Nanobody variants against an Aeromonas helix-turn-helix protein

Target, a helix-turn-helix domain-containing protein from Aeromonas: MKEETTMSDEEIYFPNEVIWLQFEQGLSLLAAWRGNRGLSQAELADRLGISLGELVVMEQPDYQLTRQQLALLAEALNIQHEHLTD

Starting nanobody (VHH), numbered sequentially: EVQLVESGGGVVQPGGSLRLSCAASGFTLSKYIMYWYRQAAGIERELIATIQGSGDALYVDSVKGRFTISRDNSENTMYLQMNSLRAEDTGLYYCARQRRRTTSTMYWGQGTLVTVSS

The two are predicted to dock like this:
């Protein structure tokens, strides 16, 4: 029987770069994931269909993502919504 | 209520070993990224190691190969095994958890003091 390398119990996994960007560079969690995915703010804003200014606000540390924003971000960043919220 | 309690600090000679513990209550430790920080006198707290739910660990260069982070999920406790201790490892050691994934604000323990005598 073939063992899967995907670990379902660890689907809330954070690459070391995301952790590092948050804690050493002081980025918000969203900004850290965008950086990990190699996207500029303009590129991510385009994927979301929003203005650059709106994305800049969403990347502030205290910003609370809406359910709709979370779903769009998860798709655009190829992550799960649990990667961006509790 | 989220609480973190460090223990296991003490006085040790250079080259010695200590094992620190971080007992967590109010949450399941394995569901969060957990952090060890240390603070020498007159310096800001510095991150030294992390462990996440998968068991994967991150270490800063100054402790790689000497320190090992681990956890015991049945005791809801994280550990830091510190080997080959040096004078520069002296400081207050804290465990921490983010209050929320979206913020850098932490729950902190009270710290446990490690003194490596010269």
């Amino acid at each position: 029987m073939k063992e899967e390398t995907t670990m379902s119990d660890e689907e809330i996994y954070f690459p070391n770069e995301v952790i590092w960007l948050q804690f050493e560079q002081g980025l918000s969690l969203l900004a850290a994931w965008r950086g990990n995915r190699g996207l500029s703010q303009a590129e991510l804003a385009d994927r979301l269909g929003i203005s650059l200014g709106e994305l800049v606000v969403m990347e502030q540390p205290d910003y609370q993502l809406t359910r709709q924003q979370l779903a769009l971000l998860a798709e655009a960043l190829n992550i799960q919504h649990e990667h961006l919220t509790d | 209520e989220v609480q973190l309690v460090e223990s296991g600090g003490g006085v040790v000679q250079p080259g010695g070993s200590l094992r620190l513990s971080c007992a967590a209550s109010g949450f399941t430790l394995s569901k969060y990224i957990m952090y060890w920080y240390r603070q020498a006198a007159g310096i800001e707290r510095e991150l030294i190691a992390t462990i996440q739910g998968s068991g994967d660990a991150l270490y800063v260069d100054s402790v790689k190969g000497r320190f090992t982070i681990s956890r015991d999920n049945s005791e809801n406790t994280m550990y830091l095994q510190m080997n080959s201790l040096r004078a520069e490892d002296t400081g207050l050691y804290y465990c921490a958890r983010q209050r929320r994934r979206t913020t850098s604000t932490m729950y902190w323990g009270q710290g446990t003091l490690v003194t490596v005598s010269s």

Every structure and binding outcome described here was computed rather than measured.

Step 1. Binder isoleucine 33 went to tryptophan in CDR1, and serine 54 to methionine in CDR2. For this variant, the predicted strength of binding shrank. Ile33 had rested against target Phe14 and Ile19, and Ser54 against target Tyr13. The variant could not be placed reliably, so crowding by the larger side chains was only a possible cause. The starting design remained the parent.

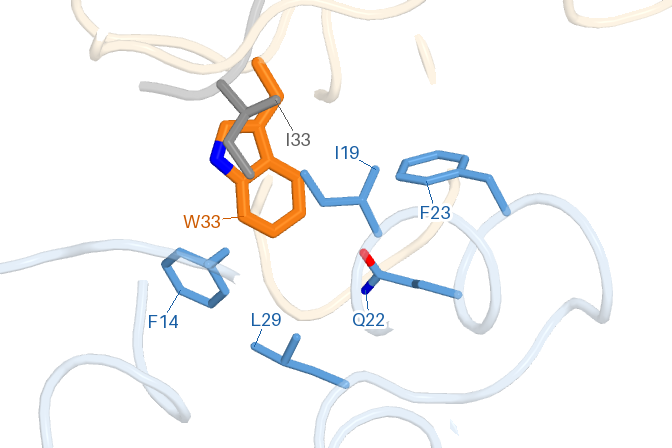
Isoleucine 33 to tryptophan, with the old side chain gray, the new one orange, and target residues including Phe14 and Ile19 blue. Each close-up shows one of several predicted models, with close polar atoms joined by dashes; the text goes by what most predictions agree on, which may be fewer bonds.

Step 2. With leucine 58 changed to aspartate in CDR2 and glutamine 98 to arginine in CDR3, the binder was expected to track the parent closely. Asp58 kept leucine's contact with target Asn16 and added a hydrogen bond. Arg98 still met target Phe23, while also reaching Phe14 and forming a salt bridge with Asp9. The pose shifted, however, and CDR2 lost contacts with target Tyr13, perhaps cancelling the gains. Neither substitution was kept.

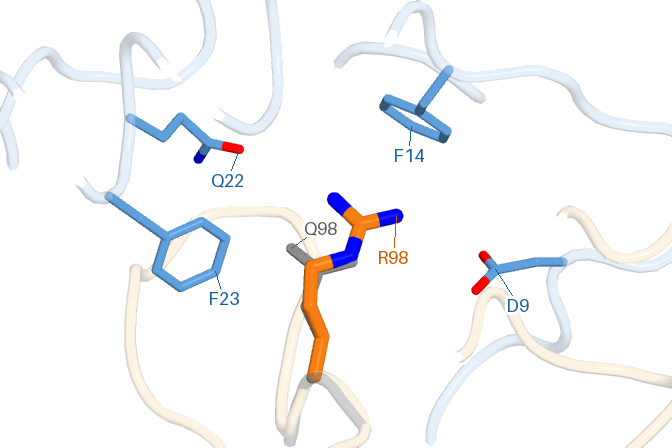
Glutamine 98 to arginine near target Asp9, Phe14 and Phe23, with the old binder laid onto the new pose.

Step 3. Changing aspartate 56 to serine in CDR2 and arginine 101 to glutamine in CDR3 weakened predicted binding. Asp56 had hydrogen-bonded to target Tyr13. Arg101 had lain against target Phe14 and bonded to the backbone of Glu82 and Thr85, a span that the shorter, neutral glutamine might not cover. No dependable pose emerged to test this, and the parent stayed.

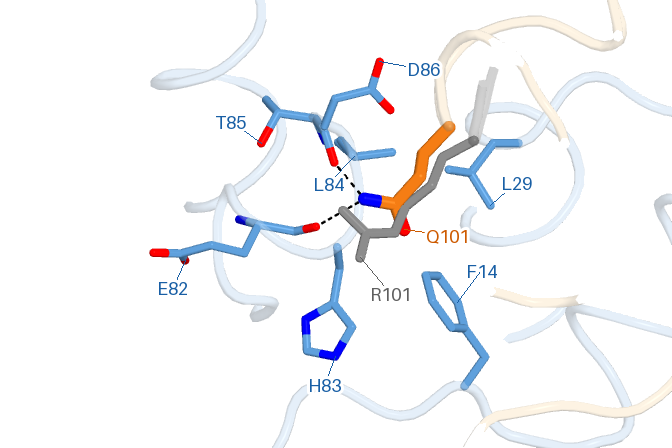
Arginine 101 to glutamine beside target Phe14, Glu82, Thr85 and Asp86.

Step 4. In CDR2, serine 54 went to threonine and alanine 57 to threonine. All told, the variant was predicted to bind more strongly. Thr54, one methyl group larger than serine, kept the contact with target Tyr13 and added Glu11. Where Ala57 had only grazed target Asn16, Thr57 hydrogen-bonded to it through its own backbone. Either gain might have outweighed the lost bond between binder Asp56 and target Tyr13. This variant became the parent.

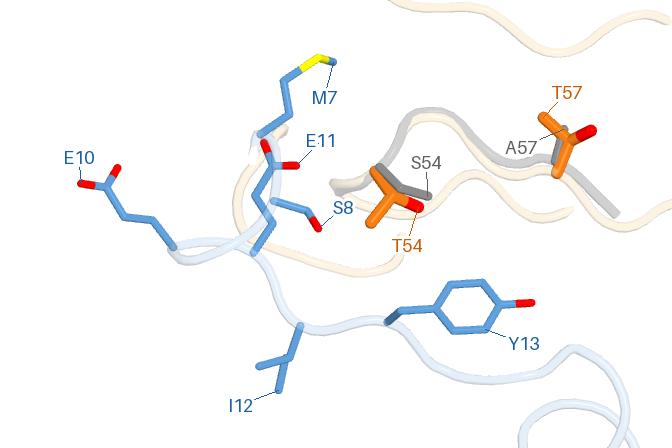
Serine 54 to threonine and alanine 57 to threonine, with target Glu10, Glu11, Ile12 and Tyr13.

Step 5. Lysine 31 went to arginine in CDR1, and leucine 58 to glycine in CDR2. The computed strength of binding grew. Lys31 had lacked a steady partner, and Arg31 just reached target Glu10. Gly58 gave up leucine's packing against target Asn16 and Ile19, but binder Leu47 and Thr50 settled onto target Trp20 as binder Val60 left it. The Leu47 backbone also bonded to target Glu24. Removing a side chain may have let this face seat better, although neither substitution was tested alone. Both were carried forward.

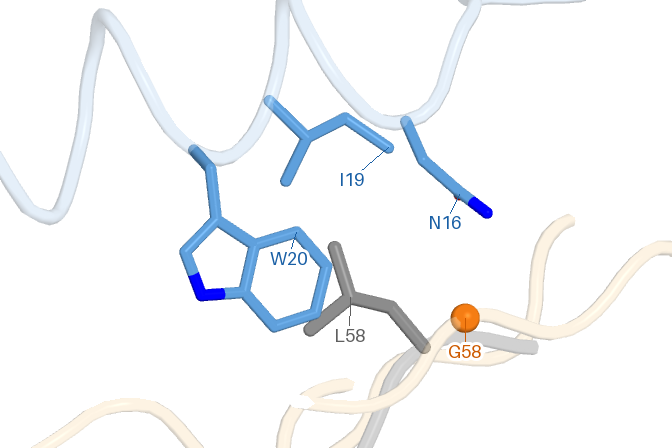
Leucine 58 to glycine facing target Asn16, Ile19 and Trp20.

Step 6. With glutamine 52 changed to leucine in CDR2 and glutamine 98 to leucine in CDR3, the binder was expected to fall far short of the parent. Gln52 had touched target Tyr13, Phe14 and Ile19 and hydrogen-bonded to the Phe14 backbone, while Gln98 had leaned on target Phe23. A leucine side chain cannot make that bond, which may have contributed. The variant had no trustworthy pose and was dropped.

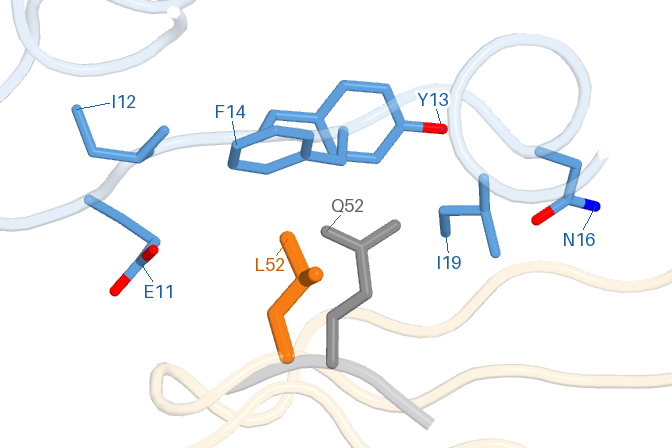
Glutamine 52 to leucine near target Tyr13, Phe14 and Ile19.

Step 7. Changing isoleucine 33 to phenylalanine in CDR1 and arginine 101 to isoleucine in CDR3 greatly weakened modelled binding. Ile33 had contacted target Phe14. Arg101 had formed a salt bridge with target Asp9, packed against Phe14, Leu29 and Thr85, and hydrogen-bonded to the target's C-terminal backbone. Isoleucine offers neither the charge nor the side-chain donors, and Phe33 may also have been too bulky. No convincing complex formed, and the parent stood.

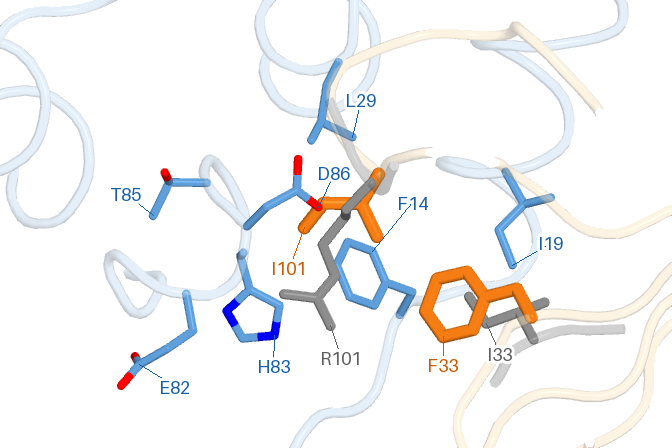
Arginine 101 to isoleucine and isoleucine 33 to phenylalanine, with target Phe14, Ile19, Leu29 and Thr85.

Step 8. Glycine 58 went to aspartate in CDR2. Overall, the variant was predicted to bind more weakly. Glycine had hardly met target Asn16 and Trp20, whereas Asp58 pressed on both and hydrogen-bonded to Trp20. In exchange, binder Thr50 lost target Trp20, and binder Thr57 lost its bond to target Asn16. The new side chain apparently displaced more useful contacts than it made, and Gly58 stayed.

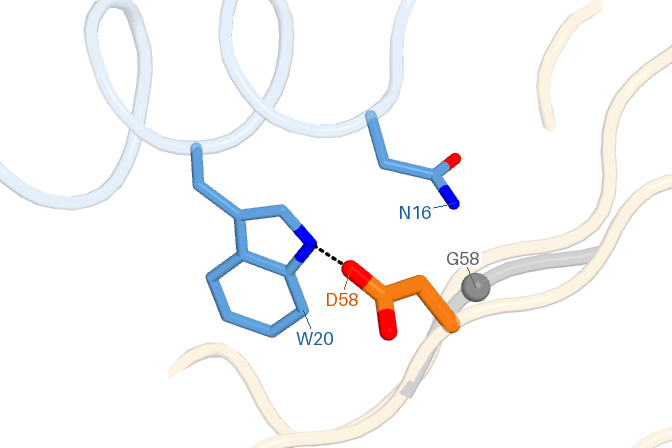
Glycine 58 to aspartate beside target Asn16 and Trp20.

Step 9. In CDR2, threonine 54 went to asparagine and glycine 58 to aspartate. For this pair, predicted binding strength shrank sharply. Thr54 had packed against target Tyr13, and Gly58 had skimmed target Asn16 and Trp20. Asp58 had already been unfavorable alone, but without a reliable pose the larger loss went unexplained. The parent was retained.

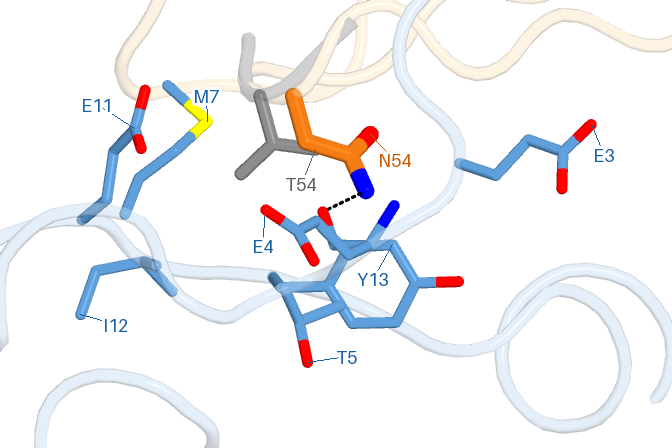
Threonine 54 to asparagine, with target Met7, Glu11, Ile12 and Tyr13.

Step 10. With threonine 54 to asparagine as its only substitution, the binder was expected to outbind the parent. Asn54 lay against target Tyr13 as threonine had, so the effect seemed indirect. Binder Tyr35 gained target Ile19, binder Leu47 gained target Phe23, and binder Thr50 hydrogen-bonded to target Trp20. Binder Gln52 lost some packing, and the bond to target Glu24 disappeared. The loss in step 9 therefore probably reflected Asp58 or the combination. The Asn54 variant became the parent.

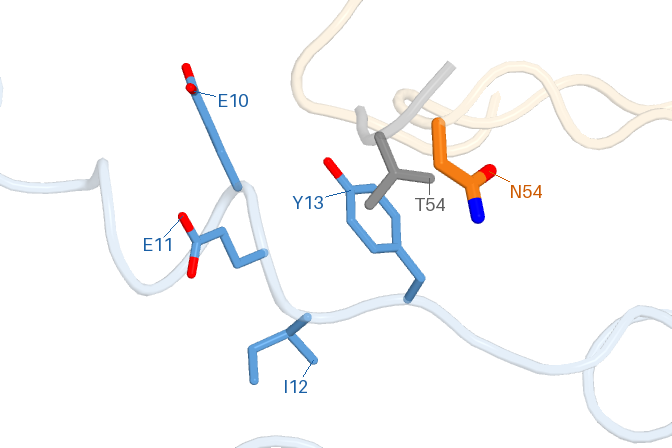
Threonine 54 to asparagine, with target Glu10, Glu11, Ile12 and Tyr13.

Step 11. Changing tyrosine 59 to proline in CDR2 and arginine 100 to lysine in CDR3 severely weakened predicted binding. Local contacts explained little: position 59 still brushed target Trp20, and position 100 still met target Asp86. Elsewhere, the binder lost packing against target Glu10 and Ile19 and its hydrogen bond to Trp20. Proline, which restricts the backbone and lacks an amide hydrogen, may have distorted the strand. Both substitutions were discarded.

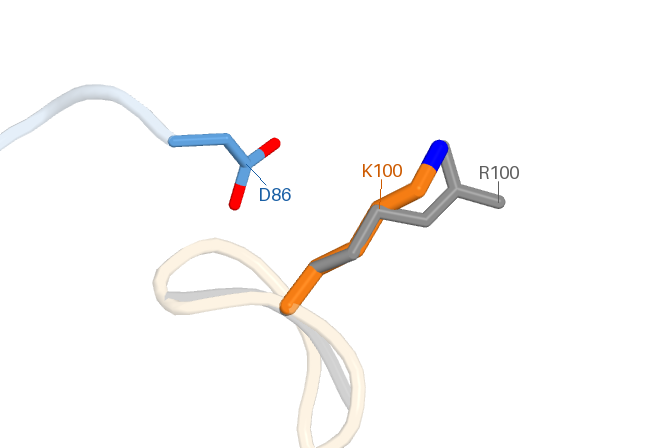
Arginine 100 to lysine next to target Asp86.

Step 12. Isoleucine 33 went to valine in CDR1, and threonine 50 to phenylalanine in CDR2. On balance, the variant bound more weakly in the model. The shorter Val33 kept target Ile19 but lost Phe14. Phe50 spread across target Asn16, Ile19 and Trp20, but lacked the hydroxyl that had bonded to Trp20. Broader packing apparently did not repay these losses, and the parent stayed.

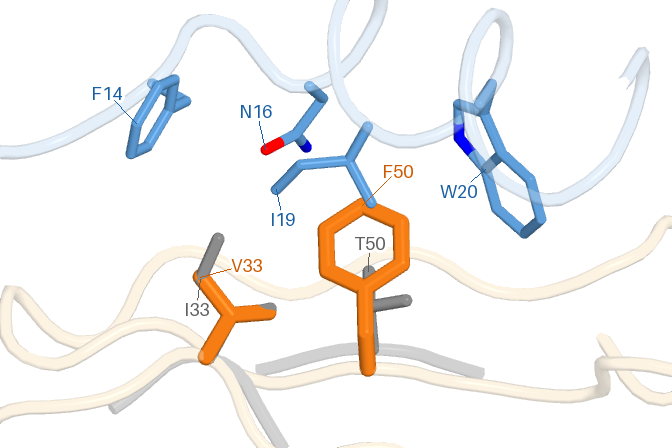
Threonine 50 to phenylalanine and isoleucine 33 to valine, with target Phe14, Asn16, Ile19 and Trp20.

Step 13. With threonine 50 changed to tyrosine and tyrosine 59 to tryptophan, both in CDR2, the binder was expected to underperform the parent by a wide margin. Tyr50 kept a hydrogen bond to target Trp20 and added one to Asn16, while position 59 remained peripheral. However, binder Tyr35 lost target Ile19, and binder Leu47 lost target Phe23. A ring at position 50 may have propped the binder away from this target helix. Neither substitution was kept.

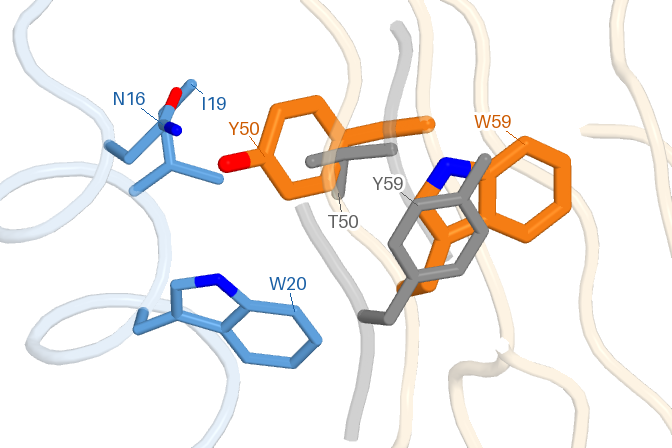
Threonine 50 to tyrosine and tyrosine 59 to tryptophan near target Asn16, Ile19 and Trp20.

Step 14. Glycine 58 went to tyrosine in CDR2, and the computed strength of binding fell steeply. Tyr58 packed against target Asn16 and Trp20, which glycine had scarcely reached. Binder Leu47 came off target Trp20 and Phe23, and binder Tyr35 off target Ile19. As with aspartate, filling this position seemed to cost contacts nearby. Gly58 was retained.

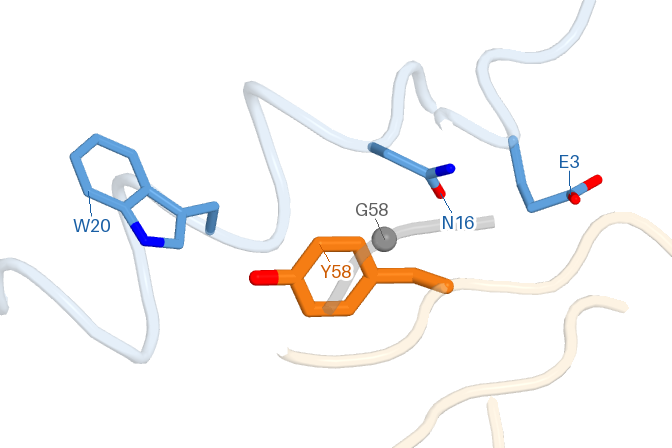
Glycine 58 to tyrosine beside target Asn16 and Trp20.

Step 15. Changing glutamine 52 to leucine in CDR2 and arginine 100 to glycine in CDR3 greatly weakened predicted binding. The substitutions removed the amide that had bonded to the target Phe14 backbone and the side chain that had rested on target Asp86. No dependable pose resulted, and the parent stood. Leu52 had now accompanied two large losses, though never in isolation.

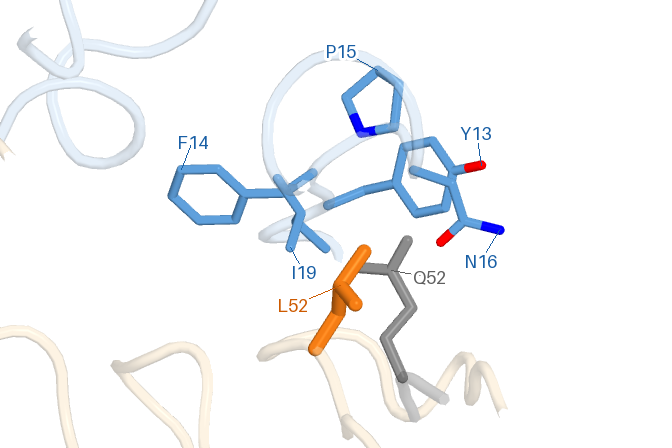
Glutamine 52 to leucine, with target Tyr13, Phe14 and Asn16.

Step 16. Isoleucine 33 went to threonine in CDR1, and asparagine 54 to aspartate in CDR2. All told, the variant was predicted to bind far more weakly. The smaller, polar Thr33 lost target Phe14 and only grazed Ile19. Asp54 still met target Tyr13 but brought a negative charge near the target's acidic Asp9 to Glu11 stretch, and binder Arg31 lost target Glu10. Either substitution could have been responsible, and both were dropped.

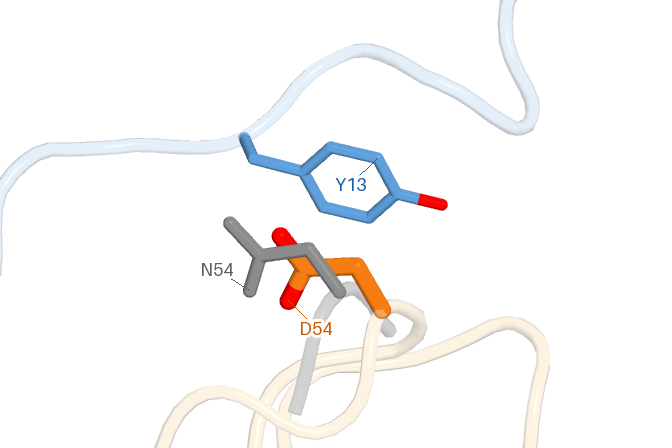
Asparagine 54 to aspartate against target Tyr13.

Step 17. Glycine 53 went to serine in CDR2, and serine 104 to proline in CDR3. Modelled binding strength shrank greatly. Both positions stayed marginal, near target Tyr13 and Phe23 respectively, with Pro104 also brushing target Pro61. Contacts with target Glu10, Trp20 and Phe23 were lost elsewhere, which suggested altered loop shapes without identifying a cause. The parent was unchanged.

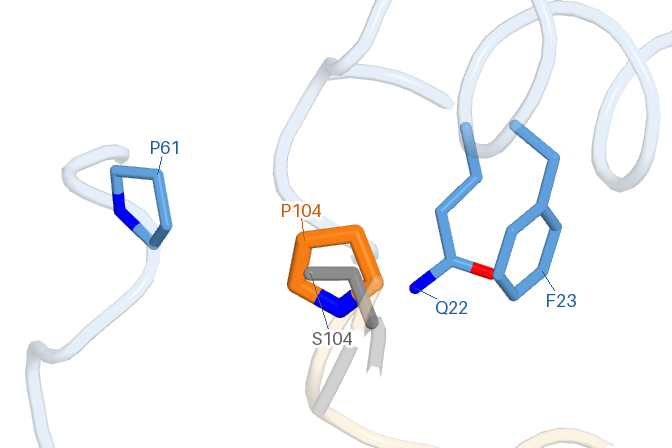
Serine 104 to proline near target Gln22, Phe23 and Pro61.

Step 18. With tyrosine 35 changed to arginine in CDR1, the binder was expected to trail far behind the parent. Tyr35 had lain against target Ile19 and Phe23, and the variant could not be placed with confidence. This nonpolar helical patch probably suited an aromatic ring much better than a flexible, charged side chain. Tyr35 stayed.

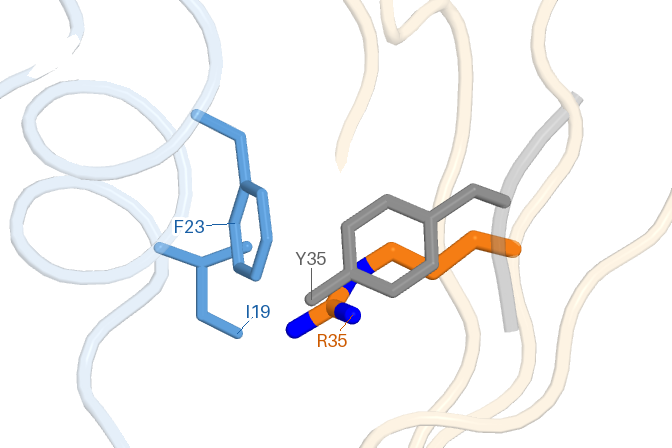
Tyrosine 35 to arginine facing target Ile19 and Phe23.

The best design overall was the step 10 variant: EVQLVESGGGVVQPGGSLRLSCAASGFTLSRYIMYWYRQAAGIERELIATIQGNGDTGYVDSVKGRFTISRDNSENTMYLQMNSLRAEDTGLYYCARQRRRTTSTMYWGQGTLVTVSS

It differed from the start by Arg31, Asn54, Thr57 and Gly58. Its predicted binding was far better, and its interface was modelled with moderate confidence.

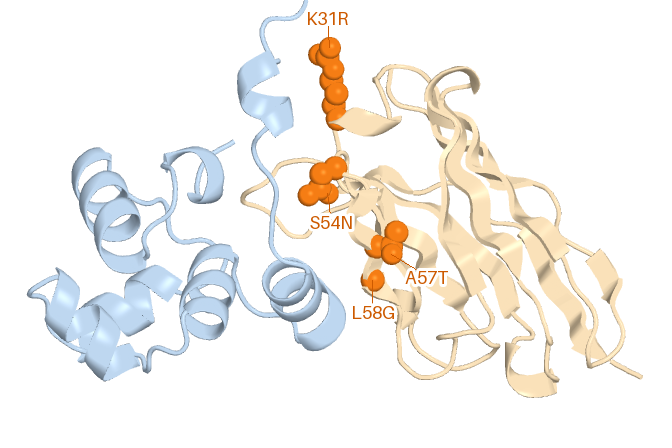
The final complex, with the target pale blue, the binder pale orange, and side chains that differ from the start as orange spheres.

Against this target, the predictions favored nonpolar packing on target Phe14, Ile19, Trp20 and Phe23, supplied by binder Ile33, Tyr35 and Met106 and framework Leu47 and Val60. In CDR2 they favored neutral polar residues: Thr50 bonding to target Trp20, Gln52 bonding to the target Phe14 backbone, Asn54 lying on target Tyr13, and Thr57 offering its backbone to target Asn16. At the acidic ends, the preferred design paired binder Arg31 with target Glu10 and set binder Arg100, Arg101 and Thr102 along the target's C-terminus.

Single substitutions gave the clearest predicted preferences in the binder: glycine over aspartate or tyrosine at 58, asparagine over threonine at 54 when Gly58 was present, and tyrosine over arginine at 35. With less certainty, paired substitutions argued against rings at 50, prolines at 59 or 104, and replacing Ile33, Gln52, Arg100 or Arg101. Near target Trp20, the predictions disfavored larger side chains that gained contacts at their neighbors' expense.